An aspartate sits on a loop at the heart of this site on the target, a thioredoxin domain-containing protein, placing a negative charge on a surface rich in phenylalanines. All structures and binding effects described here were predicted by computation, and none was measured at the bench.

Target sequence: MASSKVSVGSKAPEFKLFNTQKQEISLTDLTSKSNVVILFFPLAFTGTCTQELCSARDDIAKYSKLKATIVAISVDSLFTLEKFKEEQKLPFDLLSDFNKDTARAYDSLYEEFPAFNMKGVTKRSAFVVDQQGVIRHIEILADASKIPDFQKVSQALEEINKSK

Starting minibinder, 85 residues: DEEEKEYKLFIEIFEYQLFELRIMLEEVKKRGDDELYGELISKFEDLEKIYEEMKDKKPDKEEMEEASERYEKLRSEVYDFLMNN

Co-folded model of the target and the binder:
Amino acid sequence: MASSKVSVGSKAPEFKLFNTQKQEISLTDLTSKSNVVILFFPLAFTGTCTQELCSARDDIAKYSKLKATIVAISVDSLFTLEKFKEEQKLPFDLLSDFNKDTARAYDSLYEEFPAFNMKGVTKRSAFVVDQQGVIRHIEILADASKIPDFQKVSQALEEINKSK
Amino acid sequence: DEEEKEYKLFIEIFEYQLFELRIMLEEVKKRGDDELYGELISKFEDLEKIYEEMKDKKPDKEEMEEASERYEKLRSEVYDFLMNN
Repeated sequence: MASSKVSVGSKAPEFKLFNTQKQEISLTDLTSKSNVVILFFPLAFTGTCTQELCSARDDIAKYSKLKATIVAISVDSLFTLEKFKEEQKLPFDLLSDFNKDTARAYDSLYEEFPAFNMKGVTKRSAFVVDQQGVIRHIEILADASKIPDFQKVSQALEEINKSK
Repeated sequence: DEEEKEYKLFIEIFEYQLFELRIMLEEVKKRGDDELYGELISKFEDLEKIYEEMKDKKPDKEEMEEASERYEKLRSEVYDFLMNN
């Protein structure tokens, strides 16, 4: 759809979000150092979110070899994310999109309840962004019970590395 | 049956929202301001009561909107305190 806010080949929306140590992390900071895998997830402490992020944790050496940094983003407060990161021993930054602006910019926010004045939660999605800030892979999942296809994430990273 | 699906989703999200508020309120308690904590926990307990009522009797749209607005107001109040103190 031509009206999508994000597409492969477009510049990834910028963000500046707090991690669990109250440090502000921007997309530009991340892409200056490596390719970036951004994982949006709905809510900390849920079974599917735990499965997704623990899977990325268990494969962290693979992403290091592919020269990529993983960050995970949800609308949870940084206090909730700190507890979640500690309990699940996640070795990558969790960023708090408490005000939901980043998820909205990445077309990764459930906004289907405006009549209830209910703030949305994050859609489960995965983005691969290269060091030029260009989106190289997108997966936005309509079914919250599914996790991203990490093989396709790895393939996108491999393609980026081949073309350098 | 879309109404029932929306209700179930709303209740699941609201339950999680109370859980997240509880985590933030425990952080407020650590700051040692017992008077503020007492005020915020009282507002949280009102939300818990509303949650139990909505589980017992399916709310209409206006009741869901009011509950959500009340939640968002408390969430912002608690978060603003924690981030400025």

That aspartate, target D76, met Y16 and E20 on helix 1 of the binder, while binder helix 3 lay against target F79, F98 and K100. Each mutant was made from, and compared with, the current lead, meaning the best design up to that point.

## Mutant 1: E65D+Y79F

Variant E65D+Y79F behaved as a compromised binder in the prediction. On helix 3, binder E65 had only grazed target F116 and N117, whereas Y79 had rested against target S77, F79 and F98. The mutant could not be placed reliably on the target, and neither change could be blamed alone. The starting design stayed.

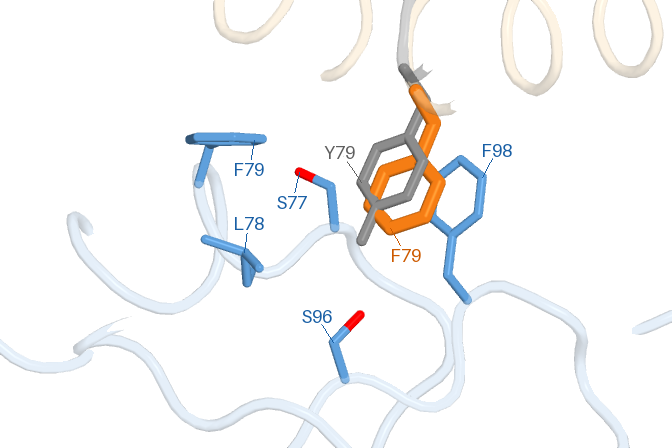
Y79F near target S77, F79 and F98, with the old side chain gray, the new one orange and target residues blue. In every panel, a dashed line is a polar contact in that particular model; the text follows the consensus of the predictions, so the two can differ.

## Mutant 2: E2Q+S68H

E2Q+S68H was expected to improve binding. Binder position 2 made no lasting contact in either form. On helix 3, S68 had merely brushed target N117, but the larger histidine packed against target F113 and K119, making it the likelier, though unproven, contributor. Binder E20 also gained a hydrogen bond to target T80, and E65 reached target F113, while Y79 left target F79. Both changes were carried forward.

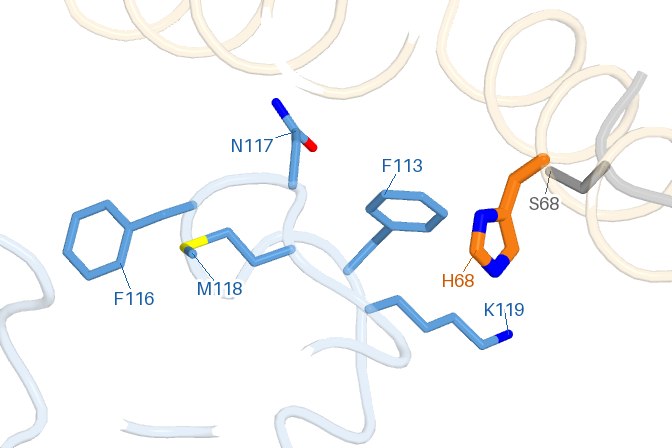
S68H beside target F113, N117 and K119.

## Mutant 3: Y79F

Judged against the current lead, the Y79F variant's predicted hold on the target was far looser. The tyrosine had touched target S77 and F98, and removing just its hydroxyl left no dependable binding arrangement. That polar tip may suit this spot, although no hydrogen bond was seen that would explain the loss. Tyrosine stayed.

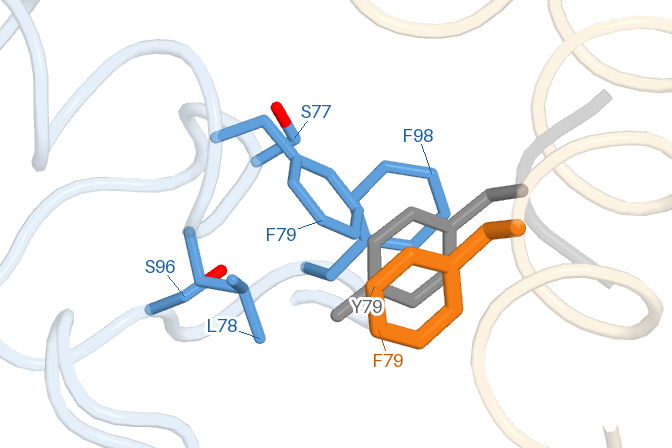
Y79F with target S77, F79 and F98.

## Mutant 4: F19Y

Against the target, F19Y was predicted to perform worse than the current lead. Either ring at this helix 1 position lay against target F45, though binder M83 lost contact with target L78. A hydroxyl may be unwelcome in this nonpolar pairing, but the contacts gave no clear cause. The change was dropped.

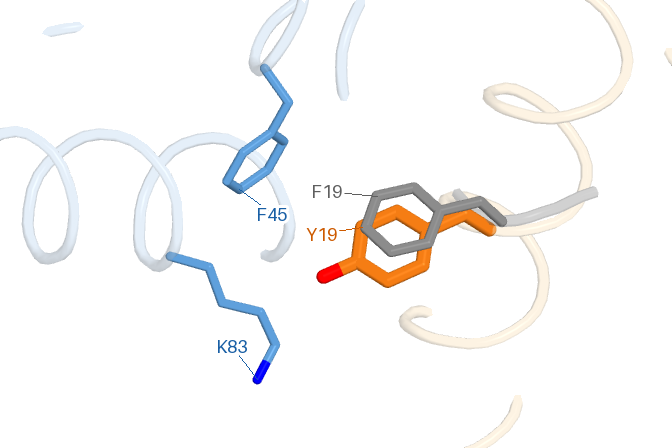
F19Y near target F45 and K83.

## Mutant 5: R75W+M83D

In the R75W+M83D variant, the modelled interaction was greatly weakened. On helix 3, R75 had hydrogen-bonded to the backbone of target V75 and F98, while M83 had nestled against target F18, L78 and F79. No convincing complex emerged. Losing arginine's hydrogen bonds and putting a charge into a greasy patch could each have hurt, and neither change was kept.

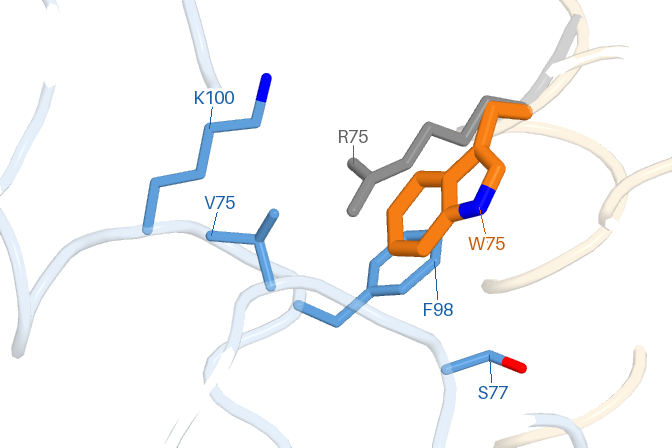
R75W, overlaid on the earlier design's pose, with target V75, F98 and K100.

## Mutant 6: E6V+R75W

Variant E6V+R75W was modelled as a severely compromised binder. Again, no reliable placement was found. Because E6 on helix 1 had made no steady contact, suspicion fell mainly on the loss of R75 and its bonds to the target backbone. The current lead stood.

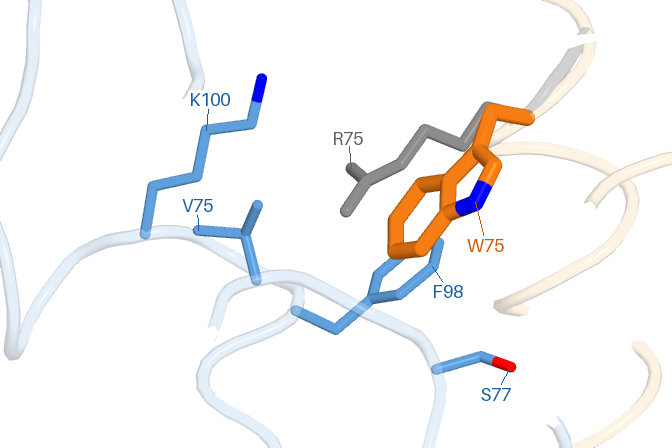
R75W, superimposed on the earlier design's pose, near target V75, S77 and F98.

## Mutant 7: F10Y+I23Y

F10Y+I23Y was expected to weaken binding sharply. On helix 1, F10 had met target F113, and I23 had fitted against target F79, T80 and K83. The mutant's position on the target was uncertain. Tyrosine may have been too bulky for the isoleucine's space, but the changes were not tested apart, and both were discarded.

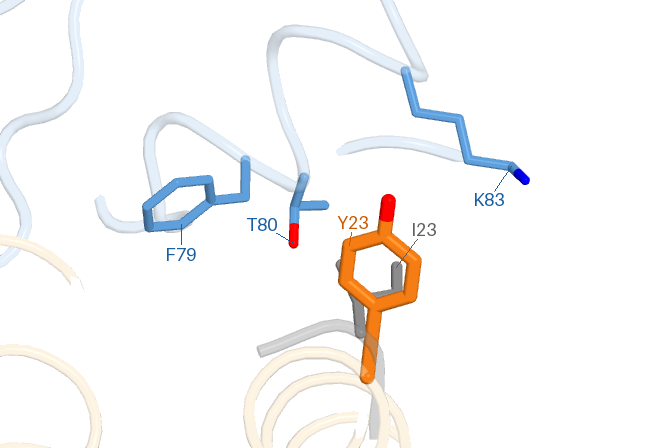
I23Y beside target F79, T80 and K83.

## Mutant 8: E20D

Compared with the current lead, the E20D variant's computed hold was much firmer. Aspartate at this helix 1 position kept glutamate's hydrogen bonds to target T80 and the S77 backbone, and also engaged the S77 side chain. Being one carbon shorter probably set the carboxylate better among these donors, even with the like charge of target D76 still close. Binder Y16 gained contact with target T46, giving up target L43 and its hydrogen bond to D76. This mutant became the current lead.

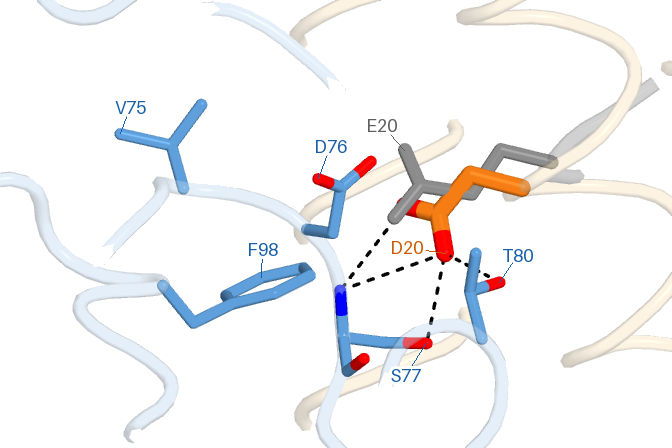
E20D with target D76, S77 and T80.

## Mutant 9: E6K+D20S

E6K+D20S was predicted to perform far worse than the current lead. Binder position 6 traded a backbone hydrogen bond with target N117 for packing against target F116. Serine at position 20 still bonded to target T80 but no longer to S77. Removing the repulsion with target D76 apparently did not repay these losses, and neither change was retained.

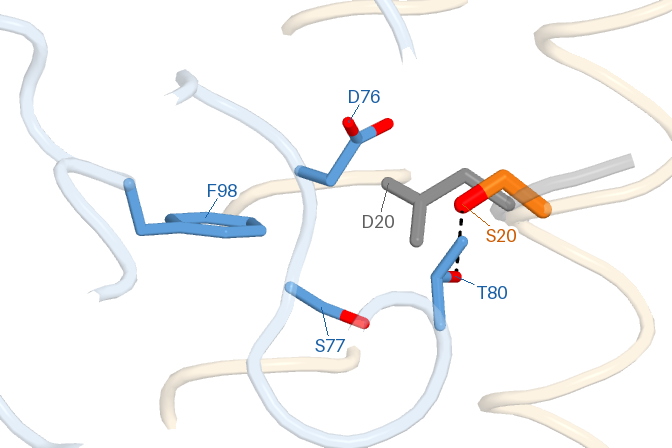
D20S near target D76, S77 and T80.

## Mutant 10: Y79N

With Y79N, the predicted interaction was much weakened. Asparagine still touched target F98 but lost target S77. Since phenylalanine had also fared badly, binder position 79 seemed to need both the ring's reach and a polar tip. Tyrosine remained.

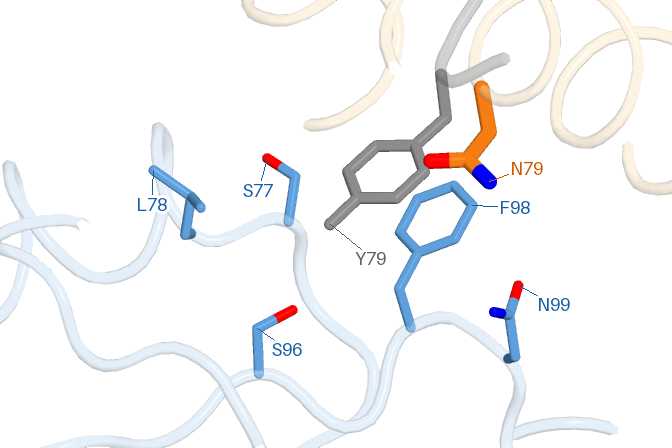
Y79N beside target S77, S96 and F98.

## Mutant 11: M24L+E72D

Variant M24L+E72D behaved as a much poorer binder in the calculation. M24 on helix 1 had leaned on target S77 and F98, and E72 on helix 3 had formed a salt bridge with target K100. No trustworthy complex resulted. Branched leucine may have fitted less well than flexible methionine, or aspartate may have fallen short of the lysine. Both were dropped.

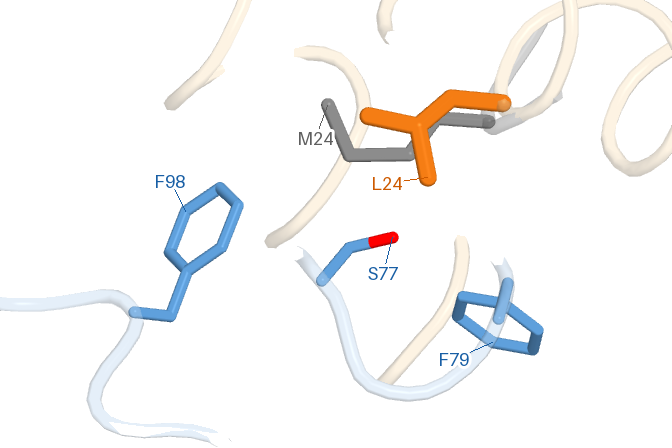
M24L with target S77, F79 and F98.

## Mutant 12: F19W+L82Y

F19W+L82Y was expected to weaken binding greatly. Tryptophan kept target F45 and added T80, while position 82 on helix 3 stayed against target F79. Binder Y16 shifted from target F45 and T46 to L43 and D76, and binder L9 lost target M118. The extra bulk may have nudged helix 1 out of place. The current lead was unchanged.

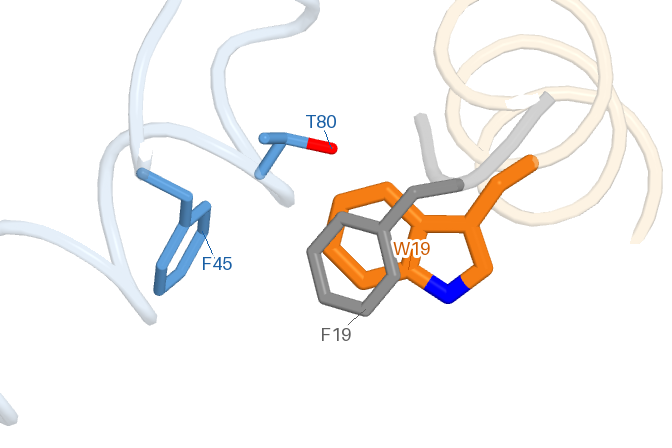
F19W near target F45 and T80.

## Mutant 13: R75Y

Relative to the current lead, the R75Y variant's modelled hold was far looser. This change alone left the binder without a reliable placement. Arginine had both packed against target F98 and bonded to the backbone of target V75 and F98, a combination that an aromatic side chain presumably could not reproduce. Arginine stayed.

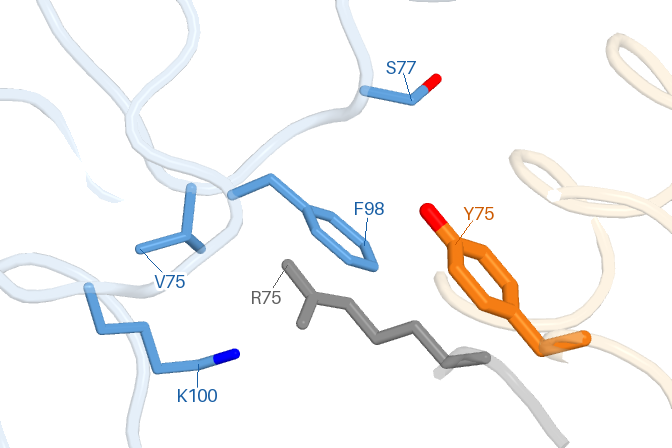
R75Y beside target V75, F98 and K100.

## Mutant 14: I13V+F19L

I13V+F19L was predicted to perform better than the current lead. Both smaller helix 1 residues kept their partners, target L43 and M118 for V13 and target F45 for L19. Between them, binder Y16 regained target L43. Trimming may have let the helix settle more snugly, though neither change could claim sole credit. Both were carried forward.

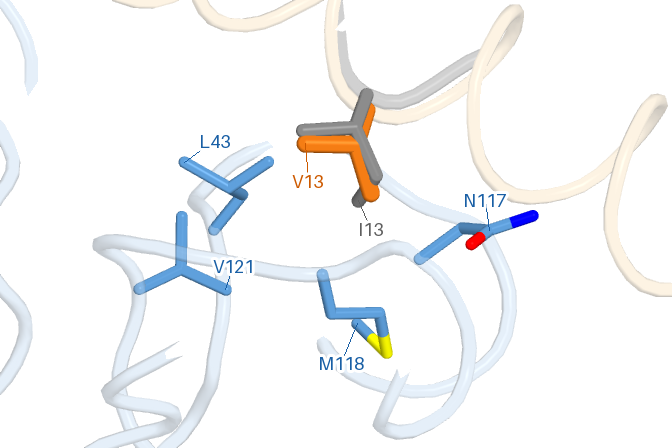
I13V with target L43, M118 and V121.

## Mutant 15: E65D+L82K

In the E65D+L82K variant, the computed interaction was weakened. Aspartate still touched target F113 but lost the salt bridge to target K119, which paired with binder E69 instead. Lysine stayed against target F79, probably a poorer match for that ring than leucine. Binder M64 and M83 also lost target F113 and F18, respectively. Neither change was kept.

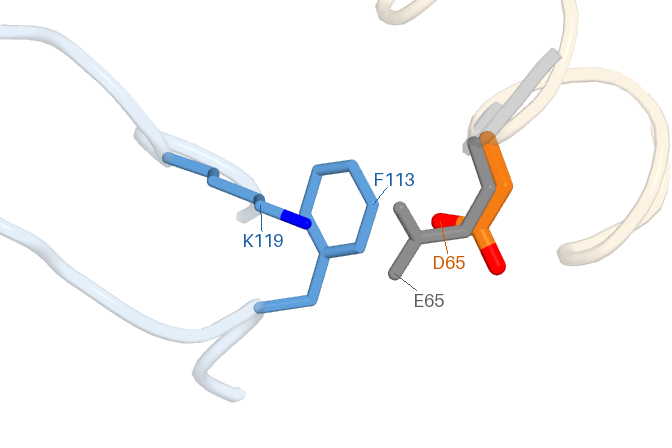
E65D near target F113 and K119.

## Mutant 16: R75F+L82A

Variant R75F+L82A was predicted to be a badly compromised binder. It could not be positioned with confidence. Phenylalanine lacks the donors with which R75 had bonded to the target backbone, and alanine offers target F79 less surface than leucine, so both may have contributed. The pair was discarded.

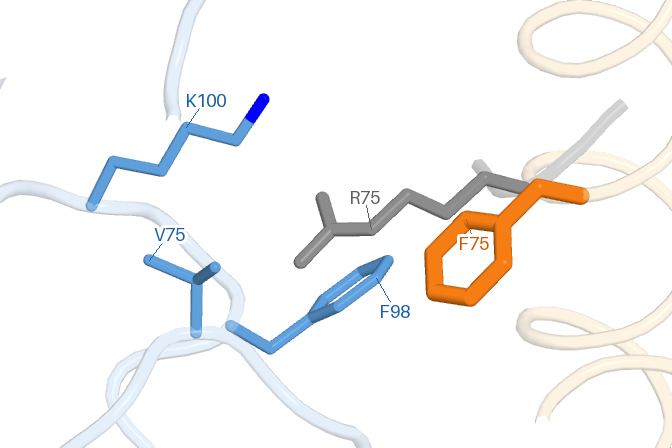
R75F beside target V75, F98 and K100.

## What the predictions favored

The best design was mutant 14, carrying E2Q+I13V+F19L+E20D+S68H. It was predicted to bind far better than the start, with a confidently modelled interface.

Final sequence: DQEEKEYKLFIEVFEYQLLDLRIMLEEVKKRGDDELYGELISKFEDLEKIYEEMKDKKPDKEEMEEAHERYEKLRSEVYDFLMNN

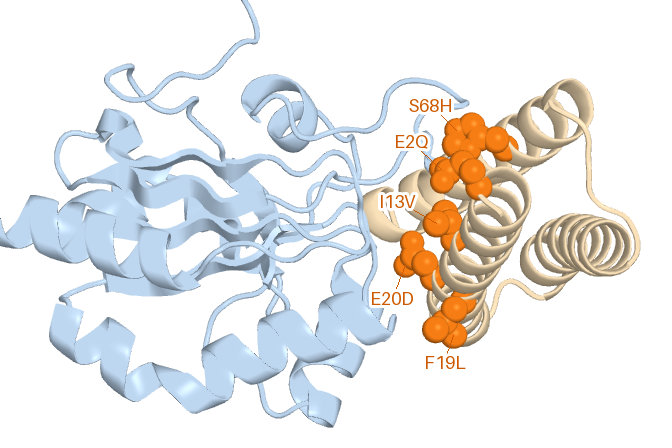
The final complex, with the target pale blue, the binder pale orange and side chains that differ from the start as orange spheres.

On binder helix 1, the predictions favored a short carboxylate at position 20, hydrogen-bonded to target S77 and T80. They also favored modest aliphatic residues, tested together at 13 and 19, flanking Y16 against target L43, F45 and M118.

On helix 3, they favored arginine at 75 for the target backbone, tyrosine at 79 against target F98, and probably histidine at 68 against target F113 and K119. Paired changes gave weaker support for keeping hydrophobic I23, M24, L82 and M83, along with E65 and E72, whose length reached the target's lysines.

The changes to avoid, by these predictions, were aromatics at 75, phenylalanine or asparagine at 79, larger rings at 19, and probably serine at 20 or charges at 82 and 83.